# Design review: a minibinder for a MarR family regulator

The site on this DNA-binding MarR family transcriptional regulator from Micromonosporaceae posed a problem of mixed chemistry. Its helices offered aliphatic surface, an adjoining loop offered a proline ring and exposed backbone, and aspartates and arginines lay close by. A binder had to cover the nonpolar parts without stripping water from polar groups and leaving them unpaired.

Target sequence: MSVEERWLTEAQARAWSQFIRTSQRLEQRLDRDLKSGHDLSHTQYEILVRLADPGTATGNVRMSDLAADLVTAKSAATYQIGQLVERGLVARVKCAEDARTTYVTLTDAGRELLGRAAPDHLGRVRELFLDGLSAAELEMLTDALDRTCARIIAARKRRS

Starting minibinder, 84 residues: MSVEEMLRLAGRFPPKSARALKRLIRLIDKRIKNSKGDPELQKRYKRVLRAVGRFIEESLASGNLDEKKVAEFVDNVEFYLQLI

Backbone model:
């Protein structure tokens, strides 16, 4: 196998560079717009979304489940939850049977804020990213990312 | 409860409500099938489907088939589905 076969092709290098750089720019801009418009970081917004899940029978979400669903470190989620609790948007609920288990839930104020922030946020996602793509391009993007996601998950299972 | 059972039970609602619930059930079912490569995401969609099933069962059991309540429930679930 030649050295050229181990390096990225021109097409691969461009696609990789554009994907990672654009993703970072988009995340930073969405974070900035959420902060200026709603006093929310992008991570805080996603926490509110997860806690709004109608499938949660009690409305309470275990901290470990929250971190897993957000594809983020538990410590990072814990810090952001603390900030949201201080603001009255989220509340902690302790498990009486296991003091190490912490549940979190969305307050009425948190639900109200999410209801105002979500349309604006999705509007920005459409404006900056999605409206610039044709239906065919959206389909191709989804197919490519689905394959990539499956490969990442499969690689994790082989290590365990 | 299977998707087929949910669709059958949704059909016991008034026509406009039945159409809305069936469309929602089919949308979520499609998302579940399209997310099999991501178990965490698939679990999220399955939770939403269970919530729809509970709503249908509770509404039929109580006899509360109010068109406004169904519309509000459907709108709430669709709102959440736009976010994930």
């Amino acid at each position: 196998m030649s050295v050229e076969e181990r390096w990225l092709t021109e097409a691969q290098a461009r696609a990789w560079s554009q994907f990672i750089r654009t993703s970072q720019r988009l995340e930073q801009r969405l974070d900035r717009d959420l902060k200026s418009g709603h006093d929310l970081s992008h991570t805080q917004y996603e926490i509110l979304v997860r806690l709004a899940d109608p499938g949660t029978a009690t409305g309470n979400v275990r901290m470990s489940d929250l971190a897993a669903d957000l594809v983020t470190a538990k410590s990072a989620a814990t810090y952001q939850i603390g900030q949201l609790v201080e603001r009255g948007l989220v509340a902690r609920v302790k498990c009486a049977e296991d003091a190490r288990t912490t549940y979190v839930t969305l307050t009425d104020a948190g639900r109200e804020l999410l209801g105002r922030a979500a349309p604006d946020h999705l509007g920005r996602v459409r404006e900056l990213f999605l409206d610039g793509l044709s239906a065919a391009e959206l389909e191709m993007l989804t197919d490519a990312l689905d394959r990539t996601c499956a490969r990442i998950i499969a690689a994790r299972k082989r290590r365990s | 409860m299977s998707v087929e059972e949910m669709l059958r039970l949704a059909g016991r609602f008034p026509p406009k409500s039945a159409r809305a619930l069936k469309r929602l059930i089919r949308l979520i079912d499609k998302r579940i099938k399209n997310s099999k490569g991501d178990p965490e995401l698939q679990k999220r969609y399955k939770r939403v489907l269970r919530a729809v099933g509970r709503f249908i069962e509770e509404s039929l059991a109580s006899g509360n088939l109010d068109e406004k309540k169904v519309a509000e429930f459907v709108d709430n679930v669709e709102f959440y589905l736009q976010l994930i």

All structures and binding effects described here were computed, not measured.

In the starting model, binder helix 4 placed Tyr80 against target Val49, Ala52, Asp53 and Pro54, and Leu83 in a neighboring hydrophobic patch. Binder helix 3 also met Pro54, and its Arg47 formed salt bridges with target Asp53 and Asp69. Each variant was built from, and compared with, the incumbent, the best design up to that point.

## The target's Pro54 loop and the adjacent hydrophobic patch

In the D38G/R44Y/A51L variant, the predicted interaction with the target was preserved, and the starting design remained the incumbent. Binder Leu51 reached target Gly55 as well as Pro54, Gly38 gave up the aspartate's contact with target Cys149, and position 44 stayed unengaged. The pose shifted, bringing helix 4 against target Arg111 but separating binder Val48 from Pro54, so gains and losses may have cancelled.

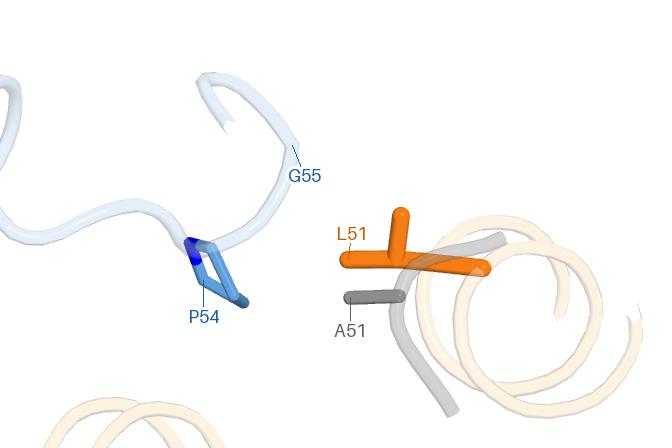
A51L beside target Pro54 and Gly55, with the old side chain in gray, the new one in orange and target residues in blue. Here and below, any dashes link polar atoms that lie close in one sampled model; the text follows the consensus of the predictions, so the two can differ.

Computationally, the binder carrying Q82E/L83F bound far less favorably than the incumbent and was dropped. Binder Leu83 had nestled among target Val49, Leu114, Ala118 and Leu122, whereas Gln82 had only grazed Leu122. The variant could not be placed reliably on the target. A rigid phenyl ring may have been too bulky for the patch, although the new charge at position 82 could also have contributed.

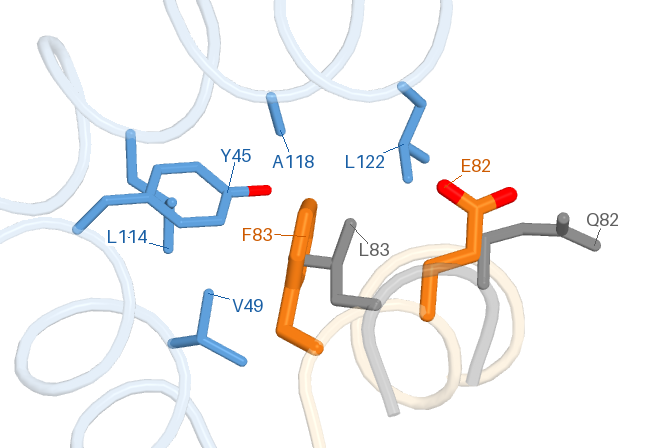
L83F and Q82E, laid onto the incumbent's pose, with target Tyr45, Val49, Leu114, Ala118 and Leu122.

For the Y80W/I84L variant, predicted affinity stayed level, and neither substitution was kept. Binder Trp80 covered target Ala52, Asp53 and Pro54 as tyrosine had, exchanging a hydrogen bond to Asp53 for one to the backbone of target Val49. Binder residue 84 only brushed Val49 in either form. The surface apparently accommodated a larger ring without rewarding it.

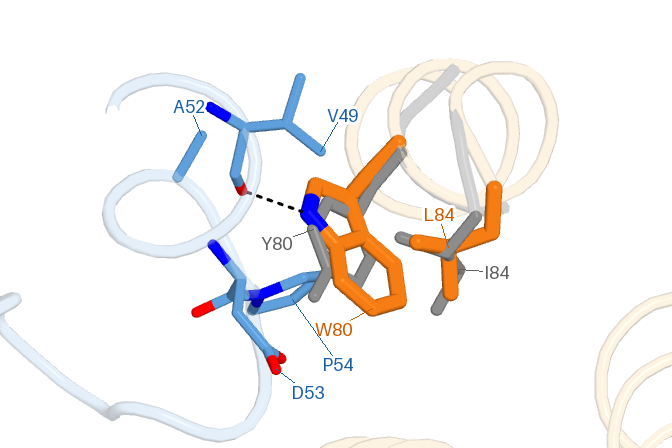
Y80W and I84L with target Val49, Ala52, Asp53 and Pro54.

In the R47Y/Y80T variant, the modelled interaction was greatly weakened, and the incumbent stood. No dependable pose emerged. The binder had lost both the charge that paired with target Asp53 and Asp69 and the ring that lay across Val49, Ala52, Asp53 and Pro54, a surface threonine was probably too short to span. Either loss could have been responsible.

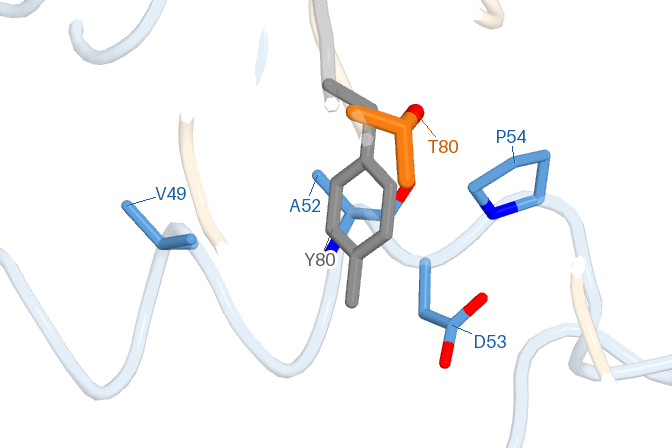
Y80T, laid onto the incumbent's pose, with target Val49, Ala52, Asp53 and Pro54.

The binder carrying D29E/N76E/Y80F was computed to bind comparably to the incumbent and was not adopted. Binder Phe80 retained the tyrosine's packing without its hydrogen bond to target Asp53, suggesting that the ring mattered more than the hydroxyl. Binder residue 76 moved from a faint contact with target Pro54 to an equally faint one with Arg111, and residue 29 stayed off the interface.

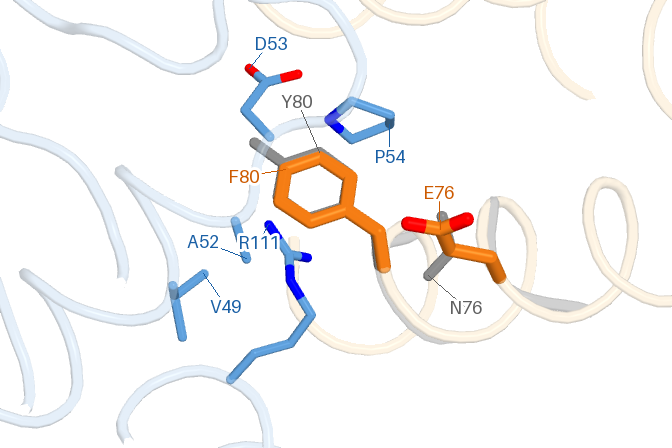
Y80F and N76E with target Val49, Ala52, Asp53, Pro54 and Arg111.

## The binder's loop before helix 3, and helix 4

For the D38N/E72G variant, predicted affinity rose, and it became the incumbent. Binder Asp38 had rested on target Cys149, while Asn38 only skimmed Asp146; position 72 had no lasting contact before or after. Elsewhere, binder Lys43 gained a salt bridge to target Asp69, and binder Phe79 and Leu83 lost touch with target Ala118. Removing negative charge near target aspartates may have helped, but the contacts did not clearly explain the gain or assign it to either substitution.

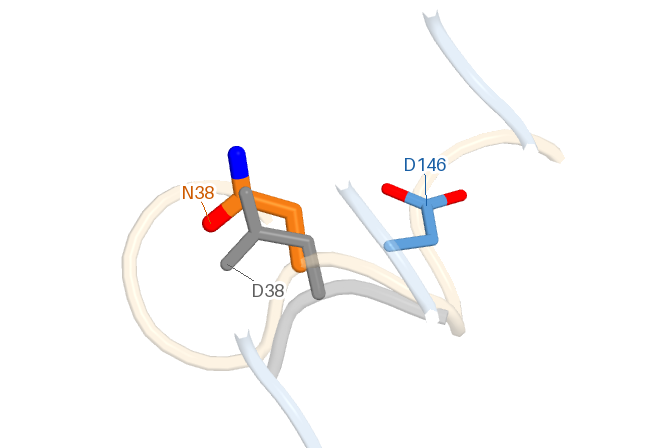
D38N near target Asp146, with the previous binder laid onto the new pose.

In the G37A/F79L/Y80L variant, the computed interaction was much weaker, and the substitutions were discarded. Binder Gly37 had been marginal to target Asp146, Phe79 had lain against target Leu114 and Gly115, and Tyr80 had covered the approach to the Pro54 loop. The variant gave no trustworthy pose. Since tryptophan and phenylalanine had been tolerated at position 80, while the threonine and leucine variants fared poorly, a flat aromatic face seemed important there, although no variant changed that position alone.

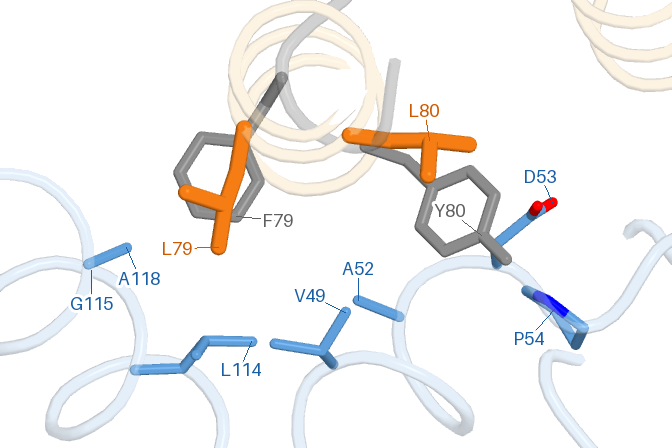
Y80L and F79L with target Val49, Ala52, Asp53, Pro54, Leu114, Gly115 and Ala118.

## Binder helix 3 and the target's aspartates

Computationally, the binder carrying P15G/K43E bound about as well as the incumbent, which was retained. Binder position 15 lay outside the interface. Reversing the charge at position 43 broke its salt bridge to target Asp69, and binder Arg47 lost its own bridge to that residue. Pairing with Asp69 therefore appeared dispensable, as ion pairs often are when water competes for them.

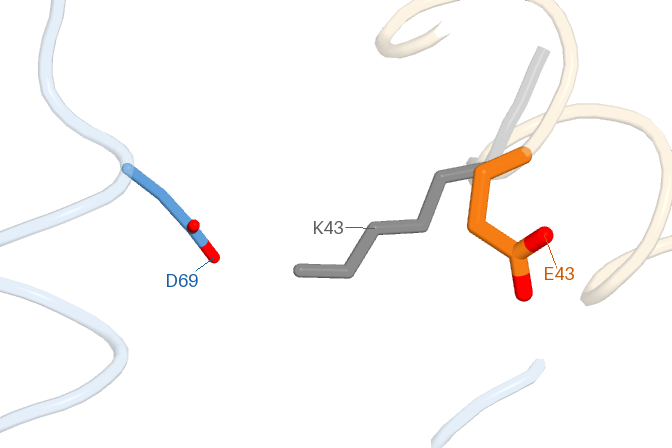
K43E with target Asp69.

For the N38R/V48S variant, expected affinity fell, and the incumbent stayed. Binder Arg38 found target Thr142 in place of the asparagine's slight contact with Asp146. Binder Ser48 only glanced off target Asp53 and Pro54, where valine had sat against the proline ring. Losing that nonpolar cover was a plausible cause, though the arginine could not be excluded.

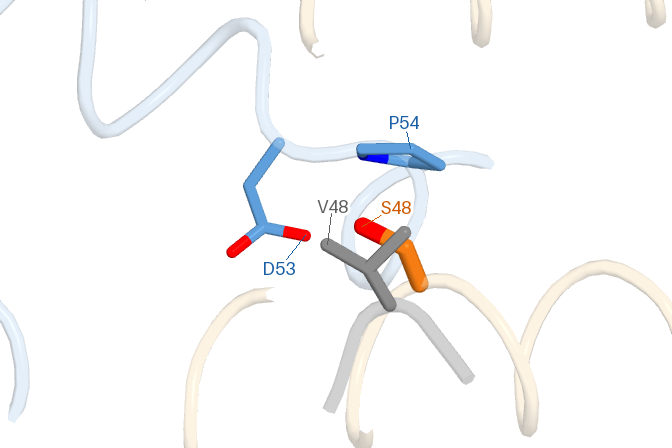
V48S with target Asp53 and Pro54.

In the E40Y/R47H variant, the predicted interaction was weakened, so it was set aside. Binder Tyr40 settled against target Cys149, whereas glutamate had just reached Val71. His47 touched target Gly55 and escaped the like charge of target Arg50, but offered only a hydrogen bond to Asp53 in place of arginine's salt bridges. Binder Lys43 also lost target Asp69, and binder Tyr80 lost target Val49. Because the Asp69 bridges had seemed expendable, the lost ion pair with Asp53 or the disturbed Tyr80 packing was the likelier cost.

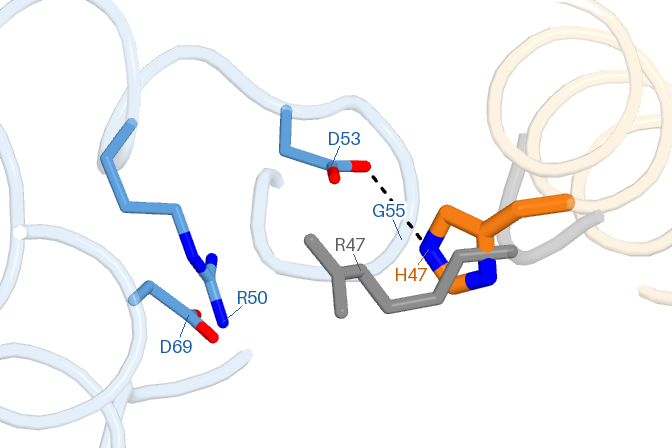
R47H with target Arg50, Asp53, Gly55 and Asp69.

## Helix 4 opposite target Arg111, and the binder's periphery

The binder carrying K69E/N76K bound comparably to the incumbent in the calculations and was not carried forward. Binder Asn76 had been hydrogen bonded to target Arg111 in this incumbent; Lys76 made only passing contact with Arg111 and Pro54. Binder position 69 engaged nothing in either form. The asparagine's hydrogen bond thus seemed to contribute little.

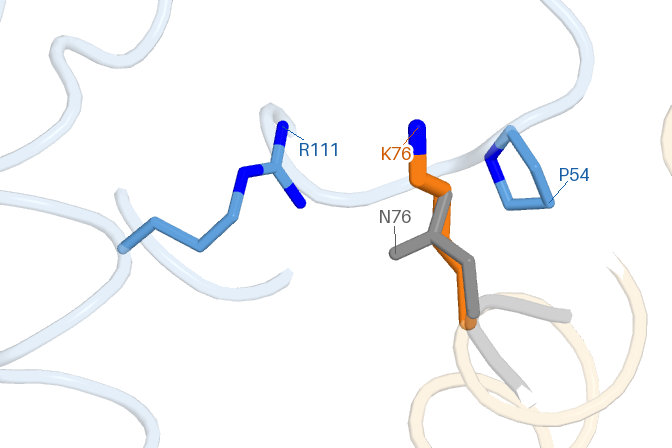
N76K with target Pro54 and Arg111.

For the K33R/N34A/N76Y variant, computed affinity rose, and all three substitutions entered the incumbent. Binder Tyr76 kept a hydrogen bond to target Arg111, added one to the backbone of Ala52, and lay against Ala52, Pro54 and Arg111. Tyrosine could supply both a broad face and a polar tip, a combination that asparagine, glutamate and lysine had lacked. It was the probable source of the gain, since binder positions 33 and 34 made no stable contact, but an indirect effect through helix 2 remained possible.

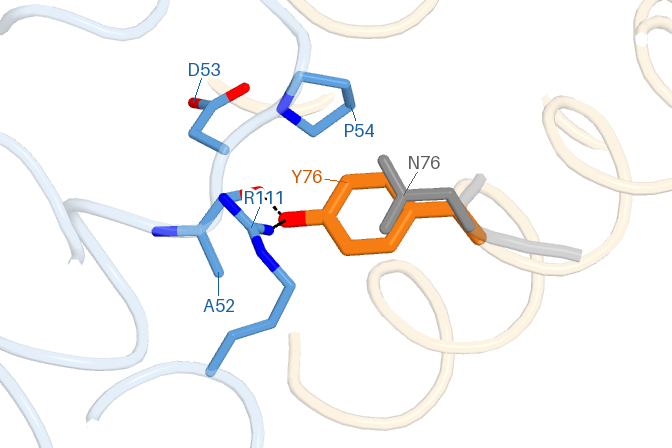
N76Y with target Ala52, Asp53, Pro54 and Arg111.

In the K16E/K36R variant, the modelled interaction was preserved, and the incumbent was unchanged. Neither binder position held a contact with the target before or after, which probably explained why even a charge reversal made little difference.

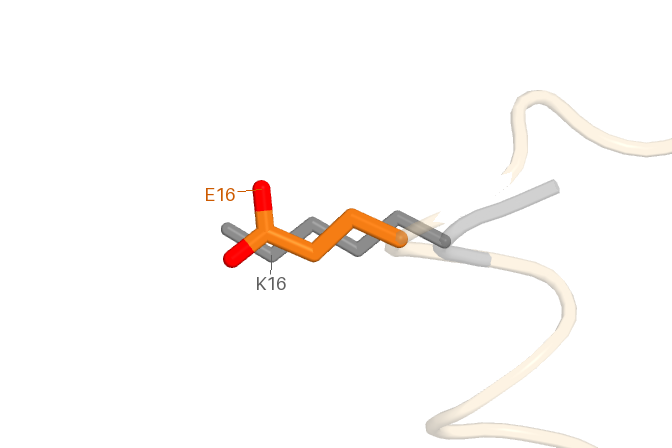
K16E on the binder, with no target residue near enough to be drawn.

## The surfaces around target Val71, Ala52 and Leu114

Computationally, the binder carrying E40L/F79W bound more favorably than the incumbent and replaced it. Binder Glu40, by then paired with target Arg156, gave way to a leucine resting on target Val71. Binder Phe79 had contacted target Leu114, Gly115 and Ala118 in the incumbent, whereas Trp79 stretched from Leu114 to Ala52, and binder Tyr76 ceded its packing against Ala52. The larger indole may have helped by linking separate target helices, but its effect was not isolated from that of E40L.

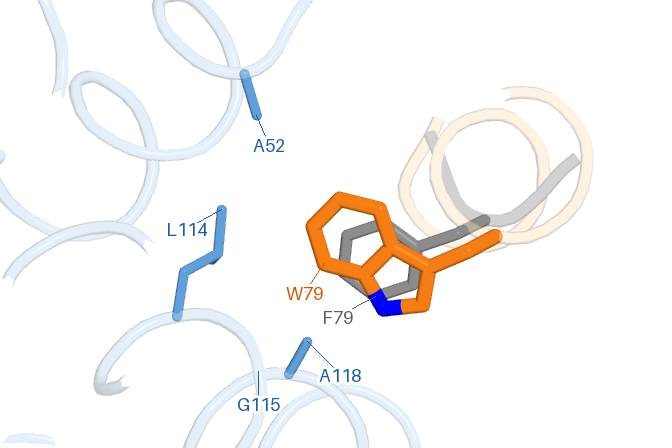
F79W with target Ala52, Leu114, Gly115 and Ala118.

For the G37K/Y76P variant, predicted affinity fell, and it was rejected. Binder Lys37 made firmer contact with target Asp146 than glycine had, but Pro76 lost the tyrosine's hydrogen bonds to target Ala52 and Arg111 and its packing against Pro54 and Arg111. Binder Ala51 also left Pro54, and Trp79 left Ala52. Proline lacks the amide hydrogen used in helical hydrogen bonding, so distortion of helix 4 may have compounded the loss of the aromatic ring.

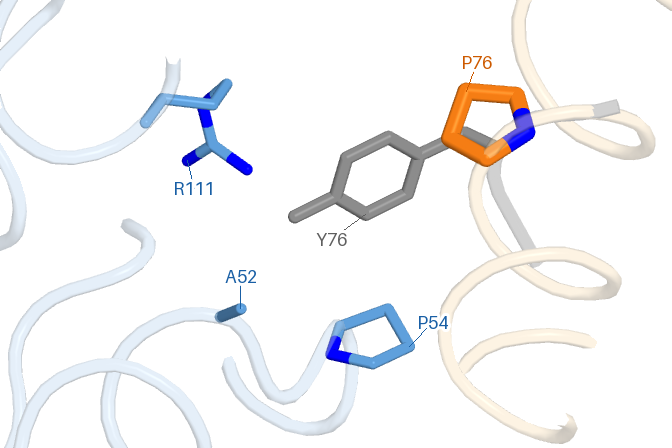
Y76P with target Ala52, Pro54 and Arg111.

In the L40A/Q82R variant, the computed interaction was maintained, and the incumbent held. Binder Ala40 no longer reached target Val71, and Arg82, like glutamine, only grazed target Leu122. The Val71 contact therefore looked inessential, which suggested that the E40L/F79W gain had come from the tryptophan, from removing the glutamate, or from both.

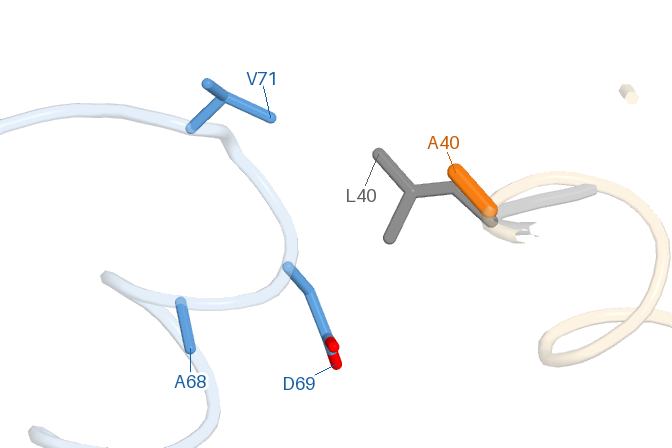
L40A with target Ala68, Asp69 and Val71.

## The interface as a whole

The best design carried K33R/N34A/D38N/E40L/E72G/N76Y/F79W. It was predicted to bind far better than the starting design, and its interface was modelled with confidence.

Final sequence: MSVEEMLRLAGRFPPKSARALKRLIRLIDKRIRASKGNPLLQKRYKRVLRAVGRFIEESLASGNLDEKKVAGFVDYVEWYLQLI

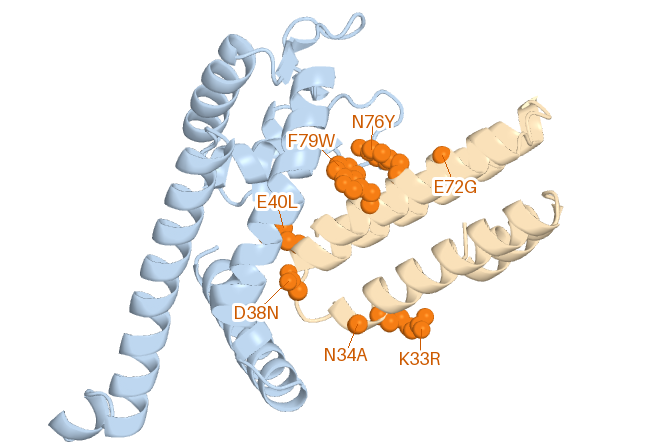
The final complex, with the target in pale blue, the binder in pale orange and side chains that differ from the start as orange spheres.

The predictions favored a binder whose helix 4 presented aromatic rings around target Ala52 and Pro54. That meant tyrosine at position 76, hydrogen bonded to target Arg111 and the Ala52 backbone; tryptophan at 79, reaching to target Leu114; and an aromatic at 80, where tyrosine, phenylalanine and tryptophan all served. Leucine at 83 completed this face against target Val49 and Leu114. On binder helix 3, they favored arginine at 47 paired with target Asp53, and nonpolar side chains at 48 and 51 against Pro54. Neutral residues in place of the binder's acids at 38, 40 and 72 accompanied the gains, while contacts with target Asp69 and Val71 appeared optional.

The predictions disfavored variants with a nonaromatic residue at binder position 80, phenylalanine at 83, histidine or tyrosine at 47, serine at 48, or proline at 76. Each of these came with other substitutions, so the individual cautions remained inferences.